The target is a MerR family transcriptional regulator from Actinomycetes.

Target sequence: MRIGELATRTGVPARMLRYYEEQGLITPRRLANGYREYDERLVLRVRKIRGLLDSGIPTRIIGDMLPCLDGTQATIVADPDPELRALLVEQREKMTERISFLEQNRDALTRYIEAMDAAQGHR

Starting minibinder: MSNSEIFKLLLRIGRKLAEEAKRTGRELSREEVLRLAEEILREKGIEEEVVEEFAIDAYGNYVVYLAR

Backbone model:
Amino acid sequence: MRIGELATRTGVPARMLRYYEEQGLITPRRLANGYREYDERLVLRVRKIRGLLDSGIPTRIIGDMLPCLDGTQATIVADPDPELRALLVEQREKMTERISFLEQNRDALTRYIEAMDAAQGHR
Amino acid sequence: MSNSEIFKLLLRIGRKLAEEAKRTGRELSREEVLRLAEEILREKGIEEEVVEEFAIDAYGNYVVYLAR
Repeated sequence: MRIGELATRTGVPARMLRYYEEQGLITPRRLANGYREYDERLVLRVRKIRGLLDSGIPTRIIGDMLPCLDGTQATIVADPDPELRALLVEQREKMTERISFLEQNRDALTRYIEAMDAAQGHR
Repeated sequence: MSNSEIFKLLLRIGRKLAEEAKRTGRELSREEVLRLAEEILREKGIEEEVVEEFAIDAYGNYVVYLAR
């Protein structure tokens, strides 16, 4: 896709996506004609980057953790910072709590949909 | 402004606000940091369409500097 479609699908302005690209957070494929093509997988990547930013993790730190976003391997950290680690642990705990609330709401919606289905079944 | 200059500006905004918060003993809320960062970004001529997005990154820098 072109950068304009990526911006529309993620809600992130194209100017900000170019900033992400220069920071190494996203990497488009180059076509034979020199134009940039953004892979479908970048939609999820950009959404993950935005979620981390919203949680107070800046682009510099997100760049360091890119392999972890792919879900396959641990990032090697050359100079661990215990204060940064404590901050990241706190954000992980807050994310865990939000996930729990989302699961509870999903389950409540599921039960209500099932009740609606049962009402239709009595027709 | 180039993306390299913007990156450095976002670090400076986060650091300055964190240093002030430490000096006064008063942590700024997320909303207060975003408002102040947006003001600085507008003063520097950052395009309005991305001011809010860059301010979010500056907030992340504030949080990191405050923890140190």

All structures and binding effects here are computed estimates, which only experiments could confirm.

What happens when the starting binder, the first reference, takes F7S in helix 1 and E53D in helix 3?

The variant is predicted to bind more tightly and becomes the reference. Serine keeps the contact with target Y19 but gives up those with Q23 and R60. The shorter aspartate no longer reaches target P13, yet still rests on M16 and forms a salt bridge with R50. These losses do not explain the gain, and neither change can be credited alone.

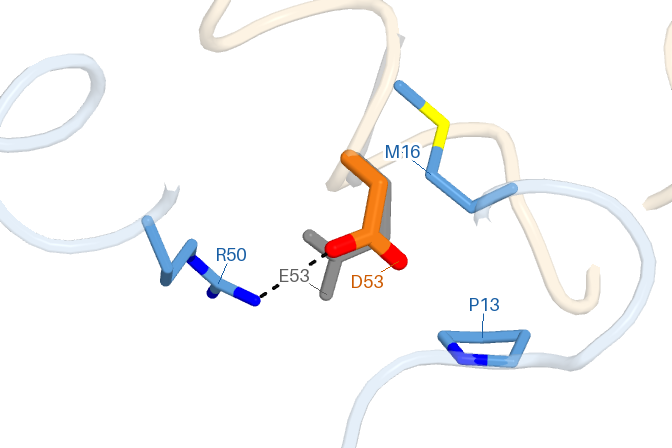
E53D is shown with the old side chain in gray, the new one in orange, and target P13, M16 and R50 in blue. Here and below, any dashes link polar atoms that lie close in one sampled model; a bond that most other predictions lack is treated as absent in the text.

How does the binder fare with L11E, V50E, D57Y and V64Y together?

It is predicted to bind far more weakly, so the reference stands. Binder E50 gains a salt bridge to target R15, and binder Y64 a hydrogen bond to target R60, while binder E11 makes no lasting contact. The tyrosine at 57 reaches target M16, Y19 and Q23 but loses the aspartate's hydrogen bond to the backbone of target T59. That loss or the added bulk may outweigh the new contacts.

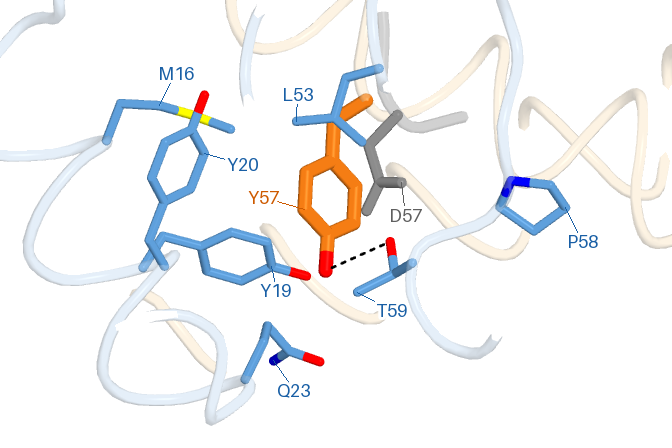
D57Y is shown among target M16, Y19, Q23, L53 and T59.

What do N3D, S7F, L17Y and D57E do in combination?

Predicted binding is about the same, and the changes are not kept. Binder D3 forms a salt bridge with target R15 but puts a negative charge beside target E22, formerly a hydrogen-bond partner. The phenylalanine regains target Q23, and the glutamate gains a hydrogen bond to target Y19 while losing L53 and the T59 backbone. Binder Y17 has no stable contact with the target. The gains and losses may cancel.

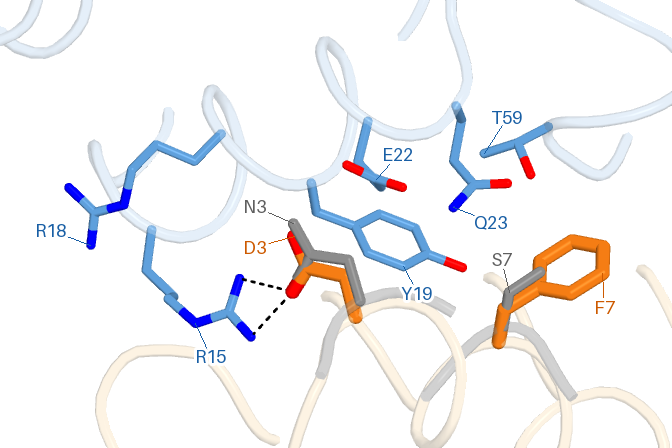
N3D and S7F appear with target R15, Y19, E22 and Q23.

What if helix 3 carries D57T and N61Y?

This variant is predicted to bind much more weakly. Threonine only grazes target L53 and T59, whereas aspartate lay against both and hydrogen-bonded to the side chain and backbone of T59. The tyrosine offers little in return, and binder R68 loses its salt bridge to target D81. The missing bonds at binder position 57 are a plausible cause.

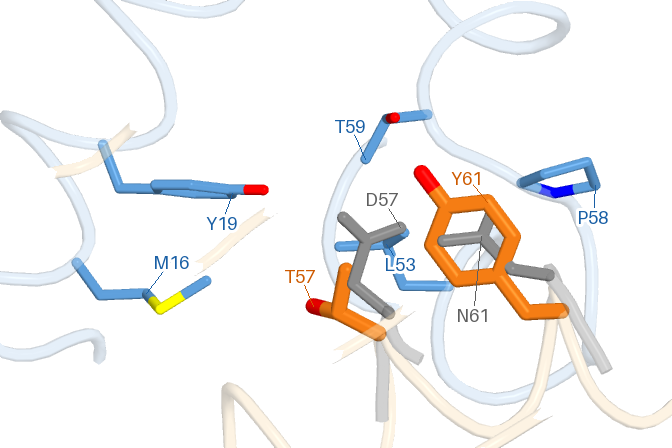
D57T and N61Y are drawn with target Y19, L53, P58 and T59.

How does the pair D57E and V63S compare with the reference?

The two designs are predicted to bind about equally well, so the reference stays. Here glutamate keeps both hydrogen bonds to target T59 and rests on P58 instead of L53, while serine meets target L87 as valine did. Either acid therefore seems able to serve at binder position 57.

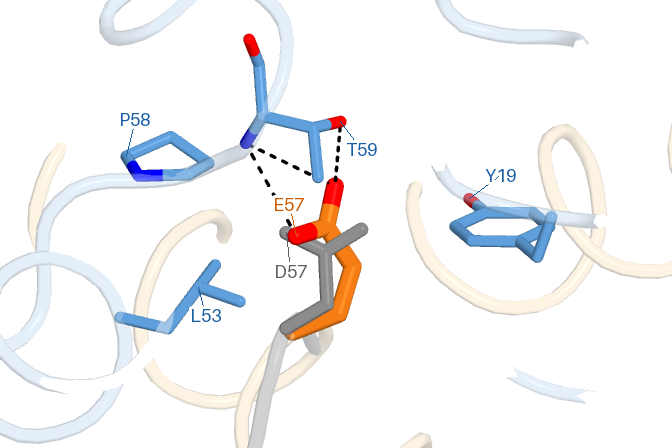
D57E is shown beside target Y19, L53, P58 and T59.

What follows from I56Q and N61R, both in helix 3?

The binder is predicted to bind far more weakly. Isoleucine lay against target L53, a hydrophobic match that the polar glutamine hardly maintains. Binder R61 and D57 now hydrogen-bond to target Y19, but binder I6 and S7 stop packing against it. The trade of packing for polar contacts may be a poor one, since polar groups must shed water to pair up.

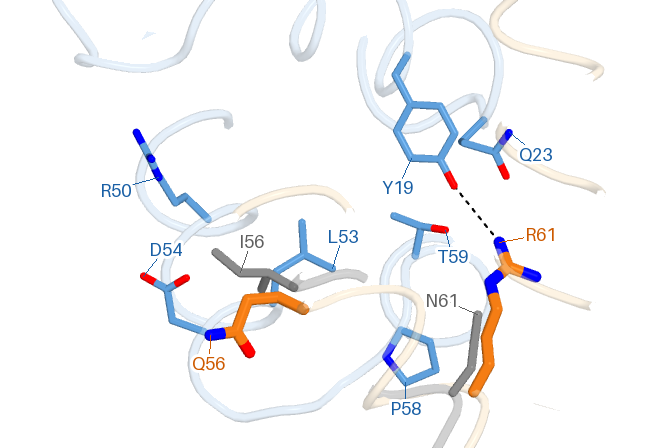
I56Q and N61R appear with target Y19, L53, D54 and P58.

What is the effect of combining N3D, I6V, D53P and D57E?

The result is predicted to bind much more weakly. Proline still touches target M16 but cannot form the salt bridge to R50, and its missing backbone NH may disturb helix 3. Valine only brushes target Y19, and glutamate misses the backbone of target T59. Since N3D and D57E appeared together earlier with no net cost, proline is the leading suspect, though it is not tested alone.

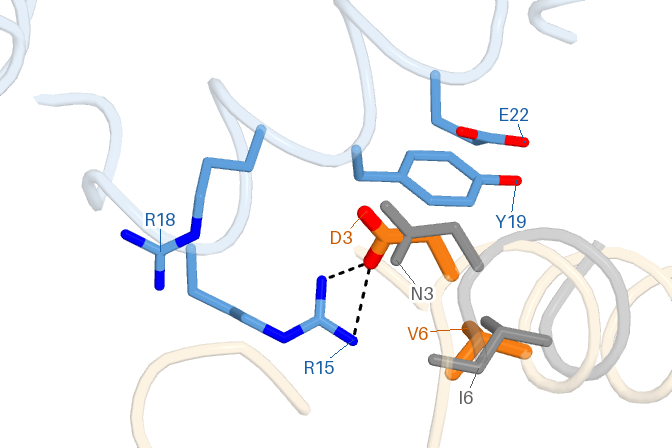
N3D and I6V are shown near target R15, R18, Y19 and E22.

Where do S7F, I56A, D57E and V63S leave the binder?

It is predicted to bind more tightly, and all four changes pass into the reference. Binder F7 lies against target Y19 and Q23, while alanine and serine preserve the contacts with target L53 and L87. Binder E57 now hydrogen-bonds to target Y19 as well as to the side chain and backbone of T59, and touches both L53 and P58. D57E with V63S made no clear difference before, so adding S7F and I56A appears to tip the balance, perhaps by helping the glutamate settle.

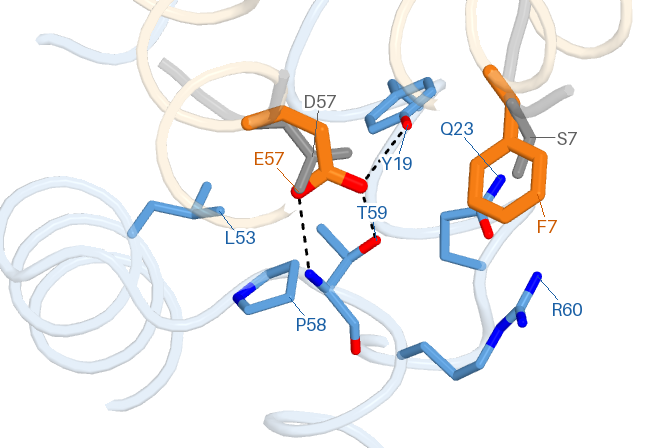
D57E and S7F are drawn with target Y19, Q23, L53, P58 and T59.

How does this reference respond to G60W and S63E in helix 3?

The variant is predicted to bind far more weakly, and it cannot be placed reliably on the target. In the reference, binder G60 sits close to target G56, I57 and P58, where there may be no room for tryptophan. The glutamate would also bring a charge up to hydrophobic target L87.

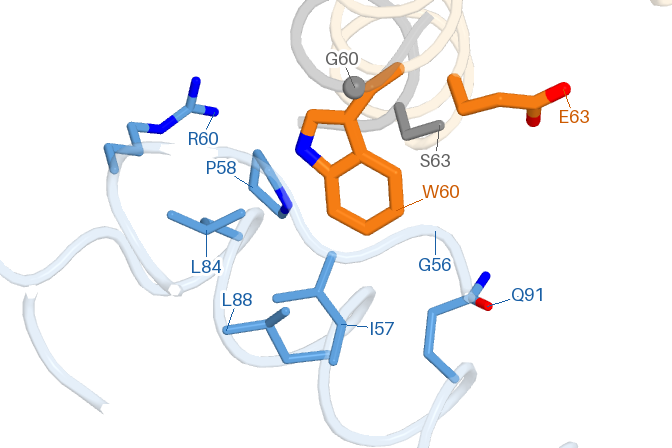
G60W and S63E appear with target G56, I57, P58 and L84.

What comes of M1E, F54I, N61M and A67E?

Together they give a design predicted to bind much more weakly, with no dependable bound structure. In the reference, binder F54 rests on target M16 and Y19, a sulfur-bearing and an aromatic side chain that both suit a phenyl ring. Isoleucine may fill that space poorly. The other three positions made only backbone or glancing contacts, although their changes could also contribute.

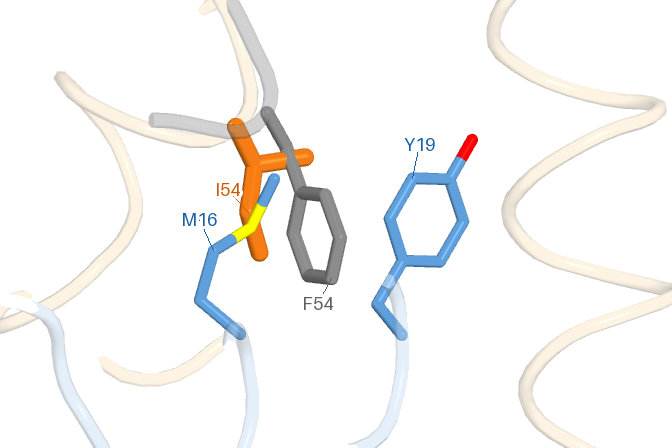
F54I is laid onto the reference pose beside target M16 and Y19.

What happens with F7M, A56Y, S63K and V64Y?

This combination is predicted to bind more weakly. The tyrosines broaden their contacts, adding target R50 and D54 from position 56 and target R60 and L84 from position 64. However, methionine loses target Q23, lysine sits near the like-charged target K94, and binder E57 loses its bond to target Y19 and its packing with L53 and P58. The larger side chains may displace that glutamate.

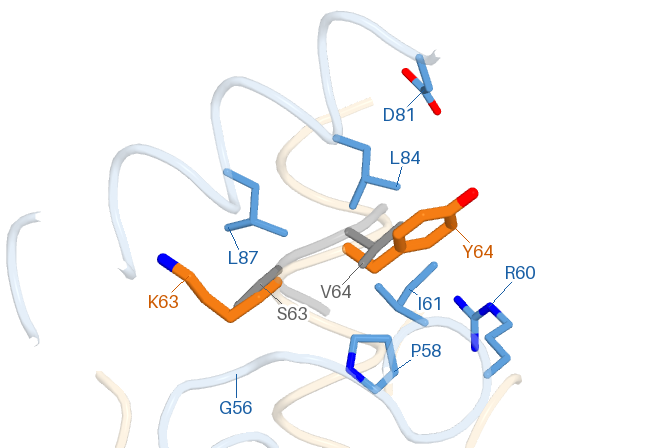
V64Y and S63K are shown with target P58, R60, L84 and L87.

What if the binder's neighbouring positions 53 and 54 take D53Q and F54D?

The variant is predicted to bind far more weakly, and its position on the target is uncertain. Judging from the reference, glutamine removes the charge that paired with target R50, while aspartate puts a charge where a ring covered target M16 and Y19. Either could be costly.

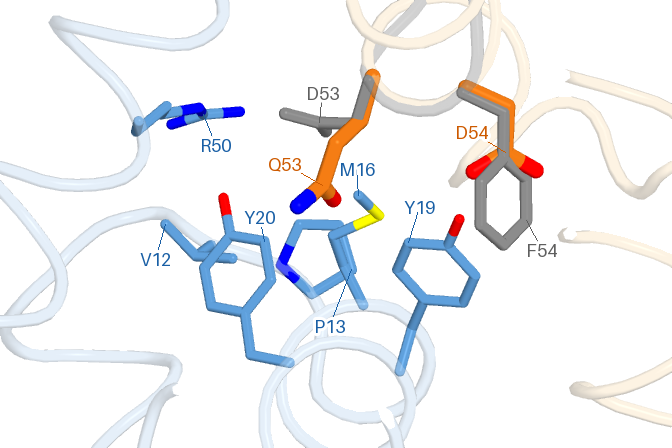
D53Q and F54D are overlaid on the reference pose with target M16, Y19 and R50.

How do N3V in helix 1 and S63Q in helix 3 affect the design?

With these changes it is predicted to bind more weakly. Valine still touches target Y19 and E22 but cannot make the asparagine's hydrogen bonds to target R15 and E22. Glutamine keeps target L87 and adds a bond to the backbone of target G56, so the loss at binder position 3 looks the likelier cause.

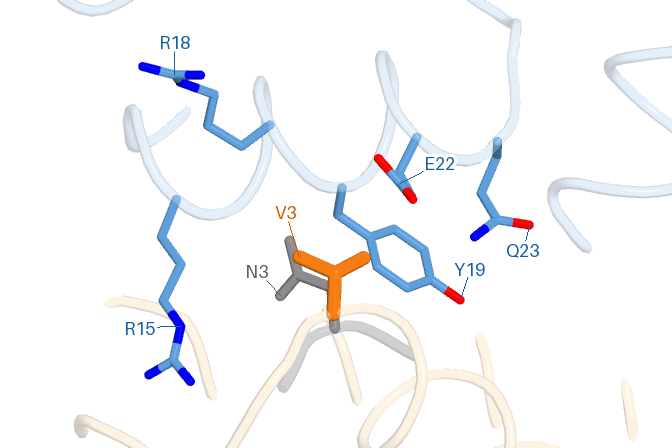
N3V is drawn beside target R15, Y19 and E22.

What do I6V and L17Y, both in helix 1, do to the binder?

The variant is predicted to bind more tightly and takes over as the reference. Their own contacts do not explain this: valine only skims target R15, as isoleucine did, and position 17 still has no lasting contact. Elsewhere, binder N3 gains a hydrogen bond to the backbone of target R15, and binder E57 settles against target Y19, which suggests a small shift in fit.

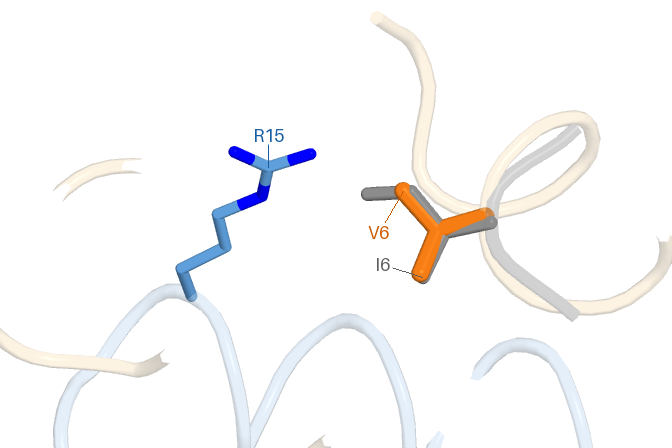
I6V is shown next to target R15.

What is the outcome of M1E, D53Y, V64D and R68E?

The binder is predicted to bind much more weakly, and no trustworthy pose emerges. The changes remove the partners in two salt bridges, binder D53 with target R50 and binder R68 with target D81, and could make the latter pairing repulsive. They also put a charge where valine met the nonpolar target P58. Any of these may contribute.

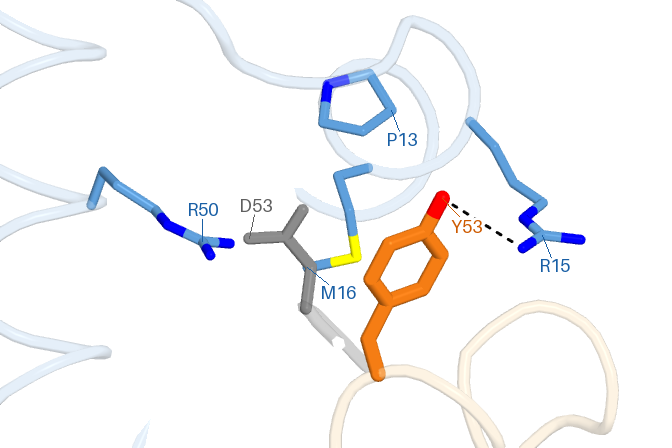
D53Y appears with target P13, R15, M16 and R50.

How do M1I and N3D, near the binder's N terminus, compare with the reference?

The variant is predicted to bind more weakly and is set aside. Position 1 keeps its backbone hydrogen bond to target R15. Aspartate swaps the asparagine's hydrogen bonds to that arginine for a salt bridge and loses contact with target E22, while binder E57 stops packing against target Y19. A neutral amide may better suit a site between opposite charges, although N3D was tolerated in one earlier combination.

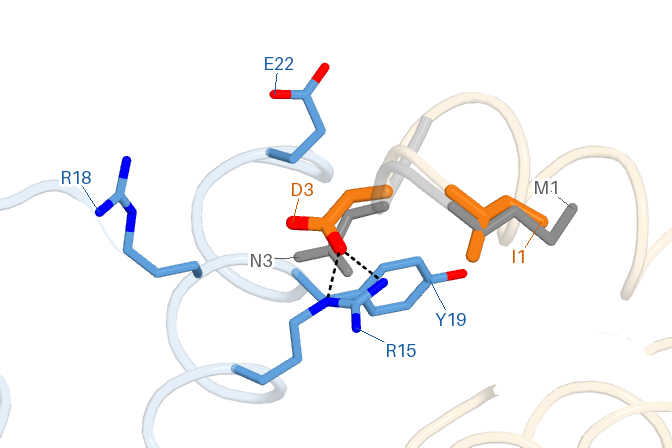
N3D and M1I are shown with target R15, R18, Y19 and E22.

The best design is thus the reference that gained I6V and L17Y. It also carries E53D, I56A, D57E and V63S, with the original F7 restored, and is predicted to bind far more tightly than the start, through a confidently modelled interface.

Final sequence: MSNSEVFKLLLRIGRKYAEEAKRTGRELSREEVLRLAEEILREKGIEEEVVEDFAAEAYGNYSVYLAR

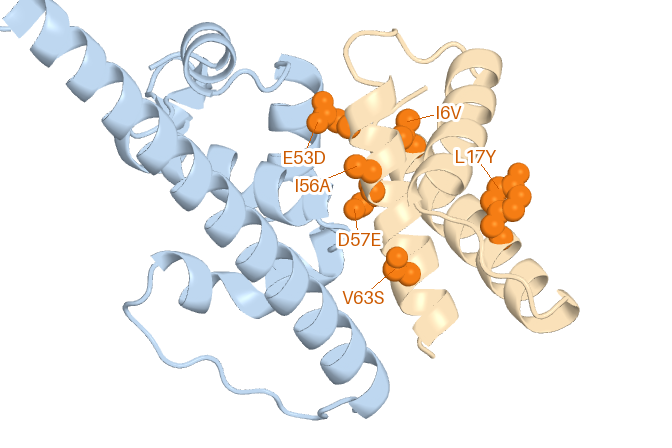
The final complex shows the target in pale blue and the binder in pale orange, with side chains that differ from the start as orange spheres.

The predictions favor a binder that surrounds target Y19 with aromatic rings at positions 7 and 54, which also reach target Q23 and M16, respectively. They favor an acid at binder position 57 that bonds to both the side chain and backbone of target T59, with glutamate able to reach Y19 too. Asparagine suits binder position 3, beside target R15 and E22. Salt bridges join binder E47, D53 and R68 to target R15, R50 and D81, respectively, and compact residues at binder positions 56, 60, 63 and 64 fit along target L53, P58 and L87.

The predictions disfavor variants that add bulk at those compact positions, replace binder N61 or F54, or remove the acid at 53 or 57. Since the changes always come in groups, these preferences are inferences, and extra contacts alone are no assurance of tighter predicted binding.